The starting design was a nanobody set against a DUF4377 domain-containing protein from Bizionia. Its CDR3 loop lay along the target's strands and the neighboring loops, while CDR2 made a mix of polar and nonpolar contacts beside it.

Target sequence: MKLENILFGLIVLITFSCSHTDATIMYIANEQVDCVGVSPQKCMQIKFNSQDDWTFYYGQIEGFTFETGYYYKLSVSKETMANPPADASSIKYTLVEILEKSTTAID

Starting nanobody: DVQLVESGGGLVHPGGSLRLSCAASGRTSRINAMGWFRQAPGKDREFVAAIDLRTEQTYYADSVQGRFTISRDNDKNSVYLQMNSLKPEDTAVYYCAAIVGPYISVYEGYYDYWGRGTQVTVSS

Co-folded model of the target and the binder:
């Protein structure tokens, strides 16, 4: 009885470990900006290191909804697309986890 | 203070391939994006491809999507345009260009620095 319950718990833990192997950190500024890219749009401002300057990010991060007024530190996964749609990036980022969300800059 | 030098142009038969190179020199640490434009005789200069050097996002004109690939070399401040399945309509002078802003664009007015161009001719 007790040994069987311990073994069941270990099986559940094994399934958890498969989801986070290729994540990277992305910082997001608290406001979007007007940008042009292919056409006039709003861009998130992002960086991959806290000491970098902000750059414009065109498009979406799958699973992430930006809220104006918040700085974010995200864990994201990156996928290179072989044949992206016209006017779309060859790189797709997907939210793994929101690590921090703050009304003040995250450094 | 930034110079861009294209190379790799030439004459090729339809269906063939070429690889263009663009080497950036000078104060390159401020370059955020690089791209390729082309101008055929009697036509306006048009966007071909661009790469954001920080996010690695890439963008292509519809006319080259799936045939051309833009890439970069982090260690040498160079970008490349691999051109496959070349058509006579791809005949043009190809220009490398760079942006010193926090953005990328398909519009030439956003590009701060330009190369002198390299001729690509696709002819049977």
């Amino acid at each position: 009885m007790k040994l069987e319950n311990i073994l069941f718990g270990l099986i559940v833990l094994i399934t958890f470990s498969c989801s986070h192997t290729d994540a990277t950190i992305m910082y997001i500024a608290n406001e979007q900006v007007d940008c042009v890219g292919v056409s006039p749009q709003k861009c998130m401002q992002i960086k991959f290191n806290s000491q970098d300057d902000w750059t414009f990010y065109y498009g979406q991060i799958e699973g992430f909804t930006f809220e104006t007024g918040y700085y974010y530190k995200l864990s994201v996964s990156k996928e290179t697309m072989a044949n992206p749609p016209a006017d779309a990036s060859s790189i797709k980022y997907t939210l793994v986890e929101i690590l921090e969300k703050s009304t003040t800059a995250i450094d | 203070d930034v110079q861009l030098v294209e190379s790799g142009g030439g004459l090729v038969h339809p269906g063939g391939s070429l690889r263009l190179s663009c080497a950036a020199s000078g104060r390159t640490s401020r370059i955020n994006a690089m791209g390729w434009f082309r101008q055929a005789p009697g036509k306006d200069r048009e966007f071909v491809a661009a790469i954001d050097l920080r996010t690695e996002q890439t963008y292509y004109a519809d006319s080259v999507q799936g045939r051309f690939t833009i890439s970069r070399d982090n260690d040498k401040n160079s970008v490349y345009l691999q051109m496959n399945s070349l058509k006579p309509e791809d005949t043009a002078v190809y220009y490398c260009a760079a942006i010193v802003g926090p953005y990328i664009s398909v519009y030439e007015g956003y590009y701060d620095y330009w190369g002198r161009g390299t001729q690509v001719t696709v002819s049977s």

All structures and effects here were computed, and none was confirmed by experiment. Numbering runs sequentially along each chain rather than by an antibody scheme. Each step mutated the reference, meaning the best binder so far.

## Step 1: Tyr103 to Phe

In CDR3, Tyr103 rested against target Phe56. Our model suggested that changing it to Phe hindered recognition of the target. No reliable pose emerged. The hydroxyl may have mattered, although it had no evident hydrogen-bond partner.

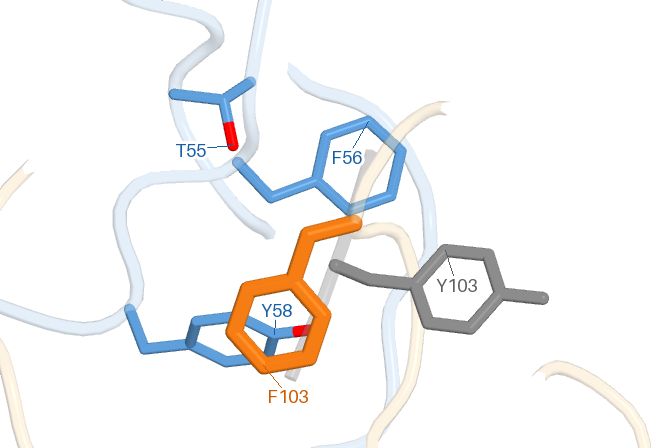
Tyr103 to Phe near target Thr55, Phe56 and Tyr58, with the old side chain gray, the new one orange and the target's residues blue. Here and below, any dashes link polar atoms that lie close in one sampled model; some don't hold up in repeat predictions, and the text doesn't count them.

## Step 2: Gln57 to Asn

Gln57 in CDR2 contacted target Tyr57 and Ser89, hydrogen-bonding to that serine and to the Tyr58 backbone. Modeled as Asn, it appeared to impair binding. The binder's placement became uncertain, perhaps because the shorter amide could not reach those partners.

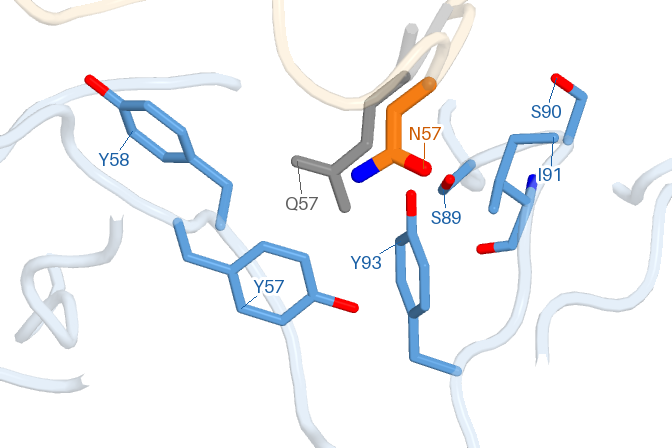
Gln57 to Asn near target Tyr57, Tyr58 and Ser89.

## Step 3: Asp52 to Asn

The binder's Asp52, in CDR2, only grazed target Thr55 and Phe56. Mutating it to Asn strongly favored predicted binding, and this variant became the reference. Contact remained marginal and did not explain the gain, though shedding a negative charge at the interface may have helped.

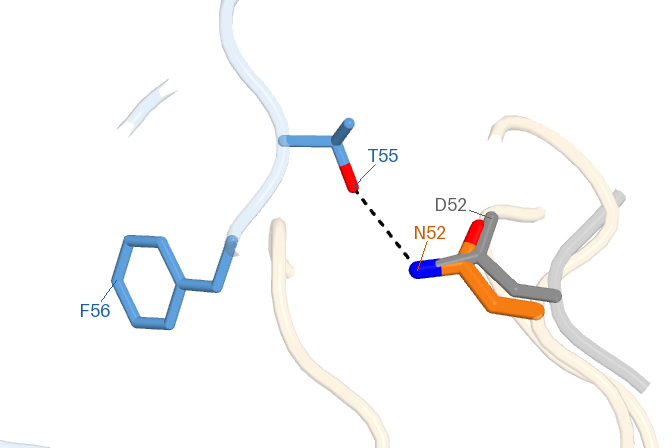
Asp52 to Asn near target Thr55 and Phe56.

## Step 4: Gly109 to Ser

Gly109 in CDR3 had no lasting contact with the target. Following its mutation to Ser, computed binding was about the same, and Gly was retained. Serine found no partner either, and the loop lost some contacts with target Val36, Gly37 and Val38 at no apparent cost.

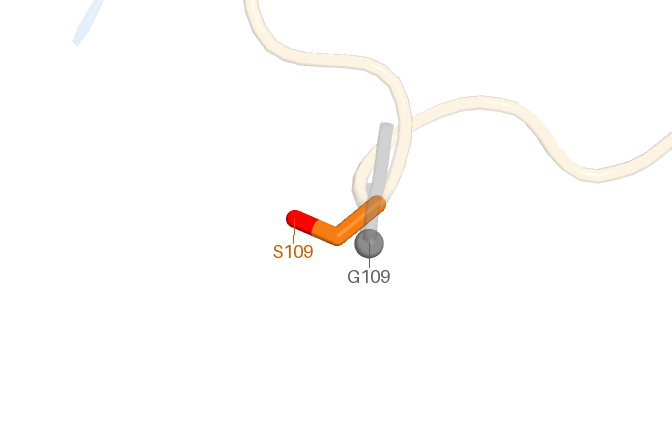
Gly109 to Ser, with no target residue close enough to draw.

## Step 5: Gln57 to Arg and Tyr107 to Arg

Gln57 lay against target Tyr57 and bonded to the Tyr58 backbone. Tyr107, in CDR3, covered target Val36 and Val38 and bonded to the latter's backbone. Our model suggested that the two arginines greatly hindered recognition. No dependable pose was found. Long, charged side chains may have suited these nonpolar surfaces poorly, but neither mutation was tested alone.

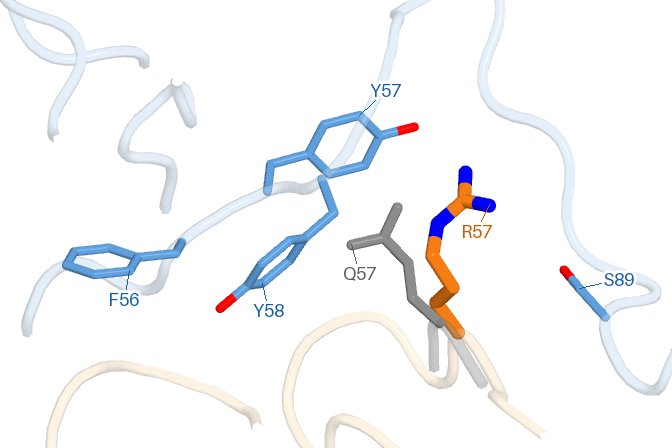
Gln57 to Arg, laid onto the earlier design's pose, near target Phe56, Tyr57, Tyr58 and Ser89.

## Step 6: Thr55 to Met and Pro102 to Tyr

The binder's Thr55, in CDR2, touched target Ile46. Pro102, in CDR3, sat on target Phe56 and hydrogen-bonded through its backbone to target Thr55 and Phe56. Modeled together, the mutations appeared to impair binding severely. The complex had no clear arrangement, and either larger side chain could have crowded the interface.

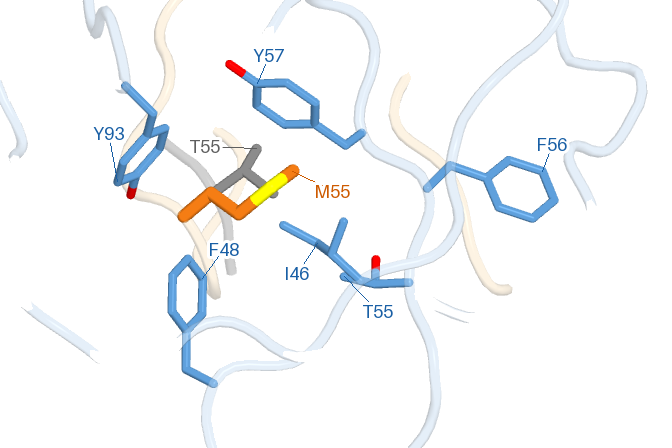
Thr55 to Met near target Ile46, Phe48 and Tyr93.

## Step 7: Pro102 to Val and Tyr107 to His

Pro102 held target Thr55 and Phe56, while Tyr107 spanned target Val36 and Val38. This pair of CDR3 mutations strongly disfavored predicted binding. The binder could not be placed with confidence. Losing proline's rigidity or putting a polar ring against the valines might have been responsible.

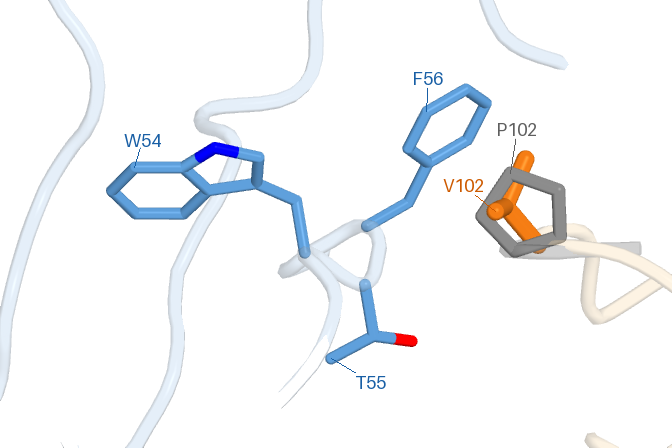
Pro102 to Val near target Trp54, Thr55 and Phe56.

## Step 8: Asn32 to Ile and Ser105 to Gly

Asn32 in CDR1 hydrogen-bonded to target Thr55, and Ser105 in CDR3 to the backbone of target Gly37. Following both mutations, the complex showed much weaker computed binding. Its geometry was left unresolved. Neither replacement could hydrogen-bond through a side chain, a plausible cause, though their effects could not be separated.

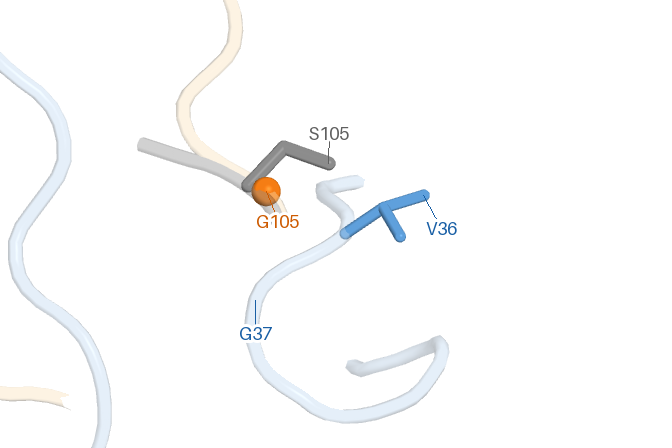
Ser105 to Gly near target Val36 and Gly37.

## Step 9: Arg30 to Ser and Tyr59 to Ile

Arg30 in CDR1 made no consistent contact, and Tyr59 in CDR2 merely brushed target Val38 and Tyr58. Our model suggested that the pair enhanced recognition, and both entered the reference. Ser30 still had no steady partner, whereas Ile59 settled against target Val38 as Tyr107 let go of it. Binder Glu56 also gained contact with target Ile91. Better nonpolar packing may have helped, but neither mutation could be credited alone.

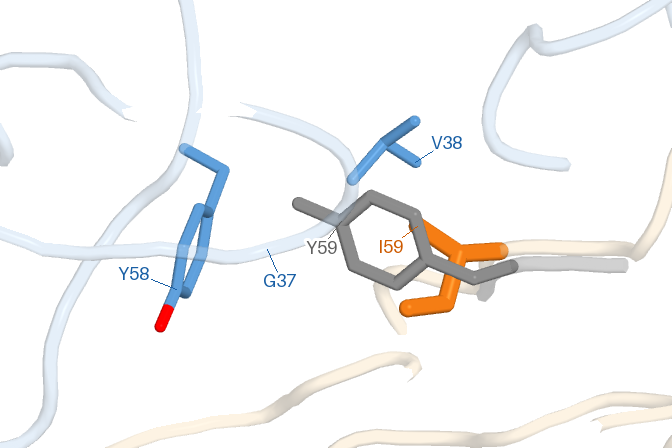
Tyr59 to Ile near target Gly37, Val38 and Tyr58.

## Step 10: Thr55 to Val and Ile104 to Val

Binder Thr55 touched target Ile46 and bonded through its backbone to target Tyr93. Ile104, in CDR3, leaned on target Tyr58 and also bonded to it through its own backbone. The modeled double mutation appeared to impair binding. Both valines kept those contacts and Val55 added target Phe48, although Ile59 left target Val38. These changes offered no clear explanation.

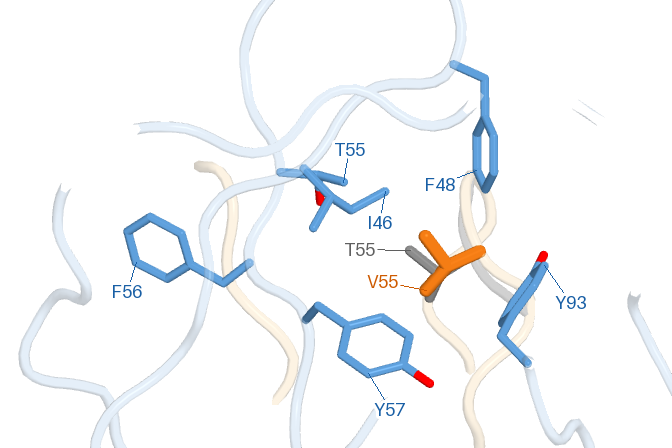
Thr55 to Val near target Ile46, Phe48 and Tyr93.

## Step 11: Arg54 to Lys

Arg54 in CDR2 lay over target Thr55 and hydrogen-bonded to the backbone of target Asp53. Lys had an essentially neutral influence on predicted binding, so Arg stayed. Lysine kept the packing but lost the bond, suggesting that the bond contributed little.

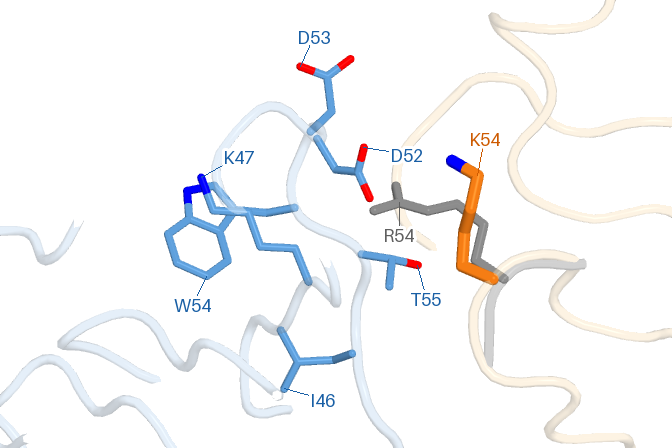
Arg54 to Lys near target Asp52, Asp53 and Thr55.

## Step 12: Ile104 to Leu

Ile104 met target Tyr58 with both its side chain and its backbone. Following mutation to Leu, the complex showed improved computed binding and became the reference. Leucine made the same contacts, while binder Thr58 and Gln65 lost some of theirs. Its different branching may have fitted the aromatic ring better, though the contacts did not establish this.

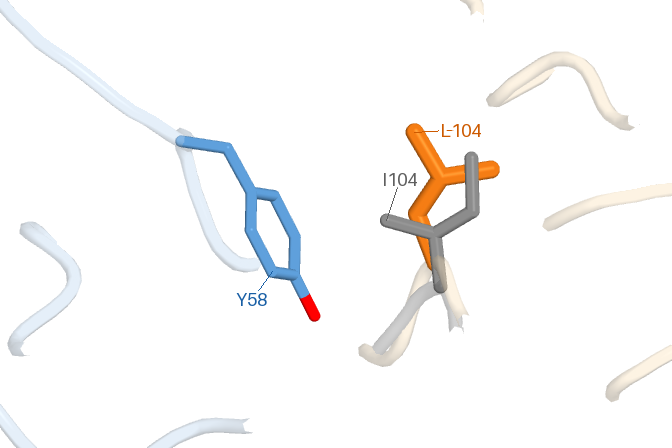
Ile104 to Leu beside target Tyr58.

## Step 13: Asn32 to Asp

Asn32 hydrogen-bonded to target Thr55. Our model suggested that Asp made little difference to recognition, and Asn remained. The bond survived, probably because either side chain could accept it from the threonine hydroxyl.

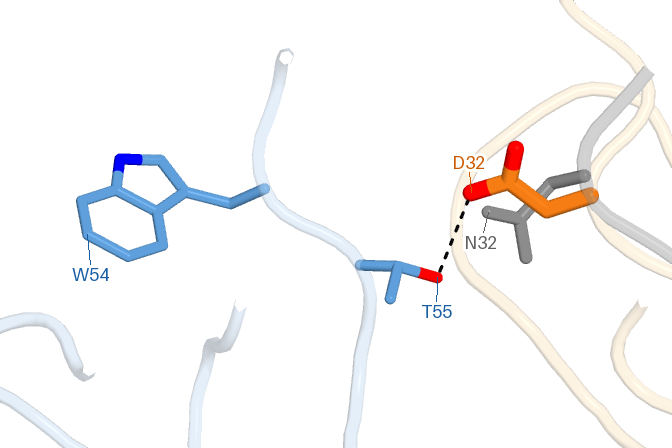
Asn32 to Asp near target Trp54 and Thr55.

## Step 14: Asn52 to Thr

In the current reference, Asn52 formed a hydrogen bond with target Thr55. Modeled as Thr, it appeared to impair binding greatly. Threonine made no steady contact, and bonds from binder Thr55 to target Tyr93 and from Ser105 to target Val36 disappeared. Since Asp had also fared much worse than Asn, the site probably needed the amide's reach as well as its neutrality.

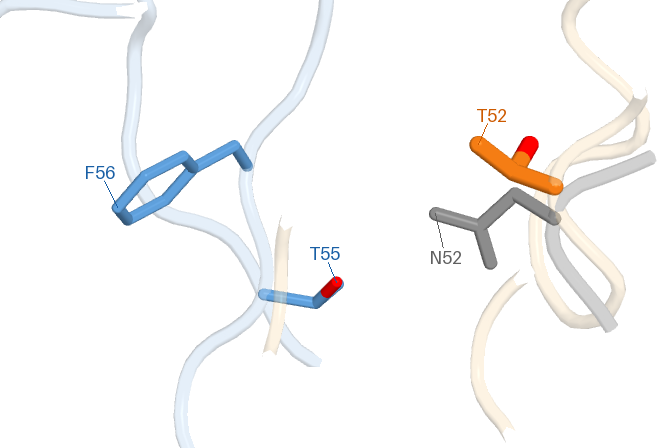
Asn52 to Thr near target Thr55 and Phe56.

## Step 15: Tyr107 to Phe and Tyr110 to Phe

Tyr107 rested on target Val36 and bonded to the Val38 backbone, while Tyr110 only skimmed Val36. These CDR3 mutations had a roughly neutral influence on predicted binding and were not kept. Both phenylalanines packed against Val36, and the bond was lost. The rings seemed to matter more than their hydroxyls.

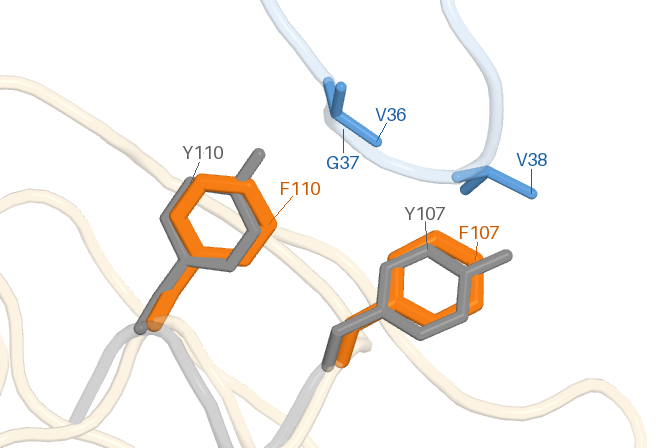
Tyr107 to Phe and Tyr110 to Phe near target Val36, Gly37 and Val38.

## Step 16: Pro102 to Glu

Pro102 nestled against target Thr55 and Phe56, sharing a backbone hydrogen bond with the latter. Following mutation to Glu, computed binding was far weaker. Glutamate still touched both residues but lost that bond, and binder Asn32, Thr55 and Ser105 lost bonds too. Proline's ring probably held CDR3 in shape, consistent with the poor showing of the pairs containing Tyr102 or Val102.

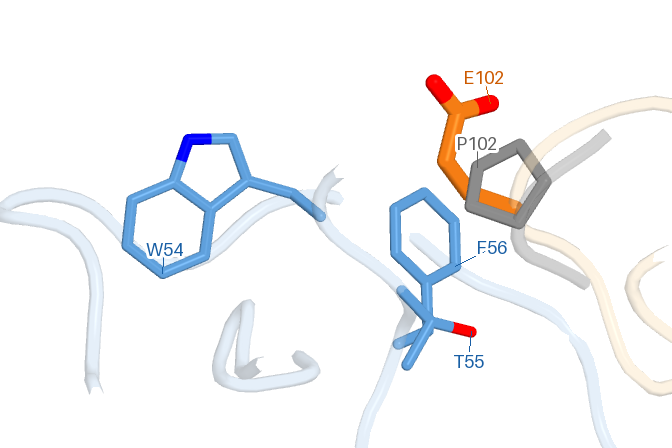
Pro102 to Glu near target Trp54, Thr55 and Phe56.

## The resulting design and the target's preferences

The best design carried Arg30 to Ser, Asp52 to Asn, Tyr59 to Ile and Ile104 to Leu. It was predicted to bind far better than the start, with a confidently modeled interface.

Final nanobody: DVQLVESGGGLVHPGGSLRLSCAASGRTSSINAMGWFRQAPGKDREFVAAINLRTEQTIYADSVQGRFTISRDNDKNSVYLQMNSLKPEDTAVYYCAAIVGPYLSVYEGYYDYWGRGTQVTVSS

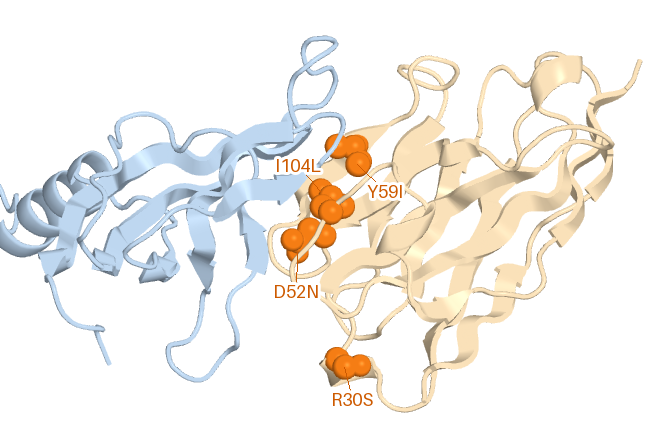
The final complex, with the target pale blue, the binder pale orange and side chains that differ from the start as orange spheres.

The predictions favored a binder that gripped the target from Thr55 to Tyr58. In CDR3 this meant rigid Pro102 and aromatic Tyr103 against target Phe56, with Leu104 on target Tyr58. Around target Thr55 they favored hydrogen-bonding side chains, with Asn or Asp at binder position 32 and specifically Asn at 52. Position 54 accepted either Arg or Lys, while Gln57 suited the target's Tyr58 backbone.

At the edges, binder Thr55 met target Ile46, Glu56 formed a salt bridge with target Lys78, and Val106 and an aromatic ring at 107 covered the target's Val36 to Val38 stretch. The predictions argued against replacing Pro102, shortening Gln57, removing the Tyr103 hydroxyl, or placing Asp or Thr at 52. Other residues at binder position 55, and Arg or His at 107, also looked unpromising, though they were tried only in pairs.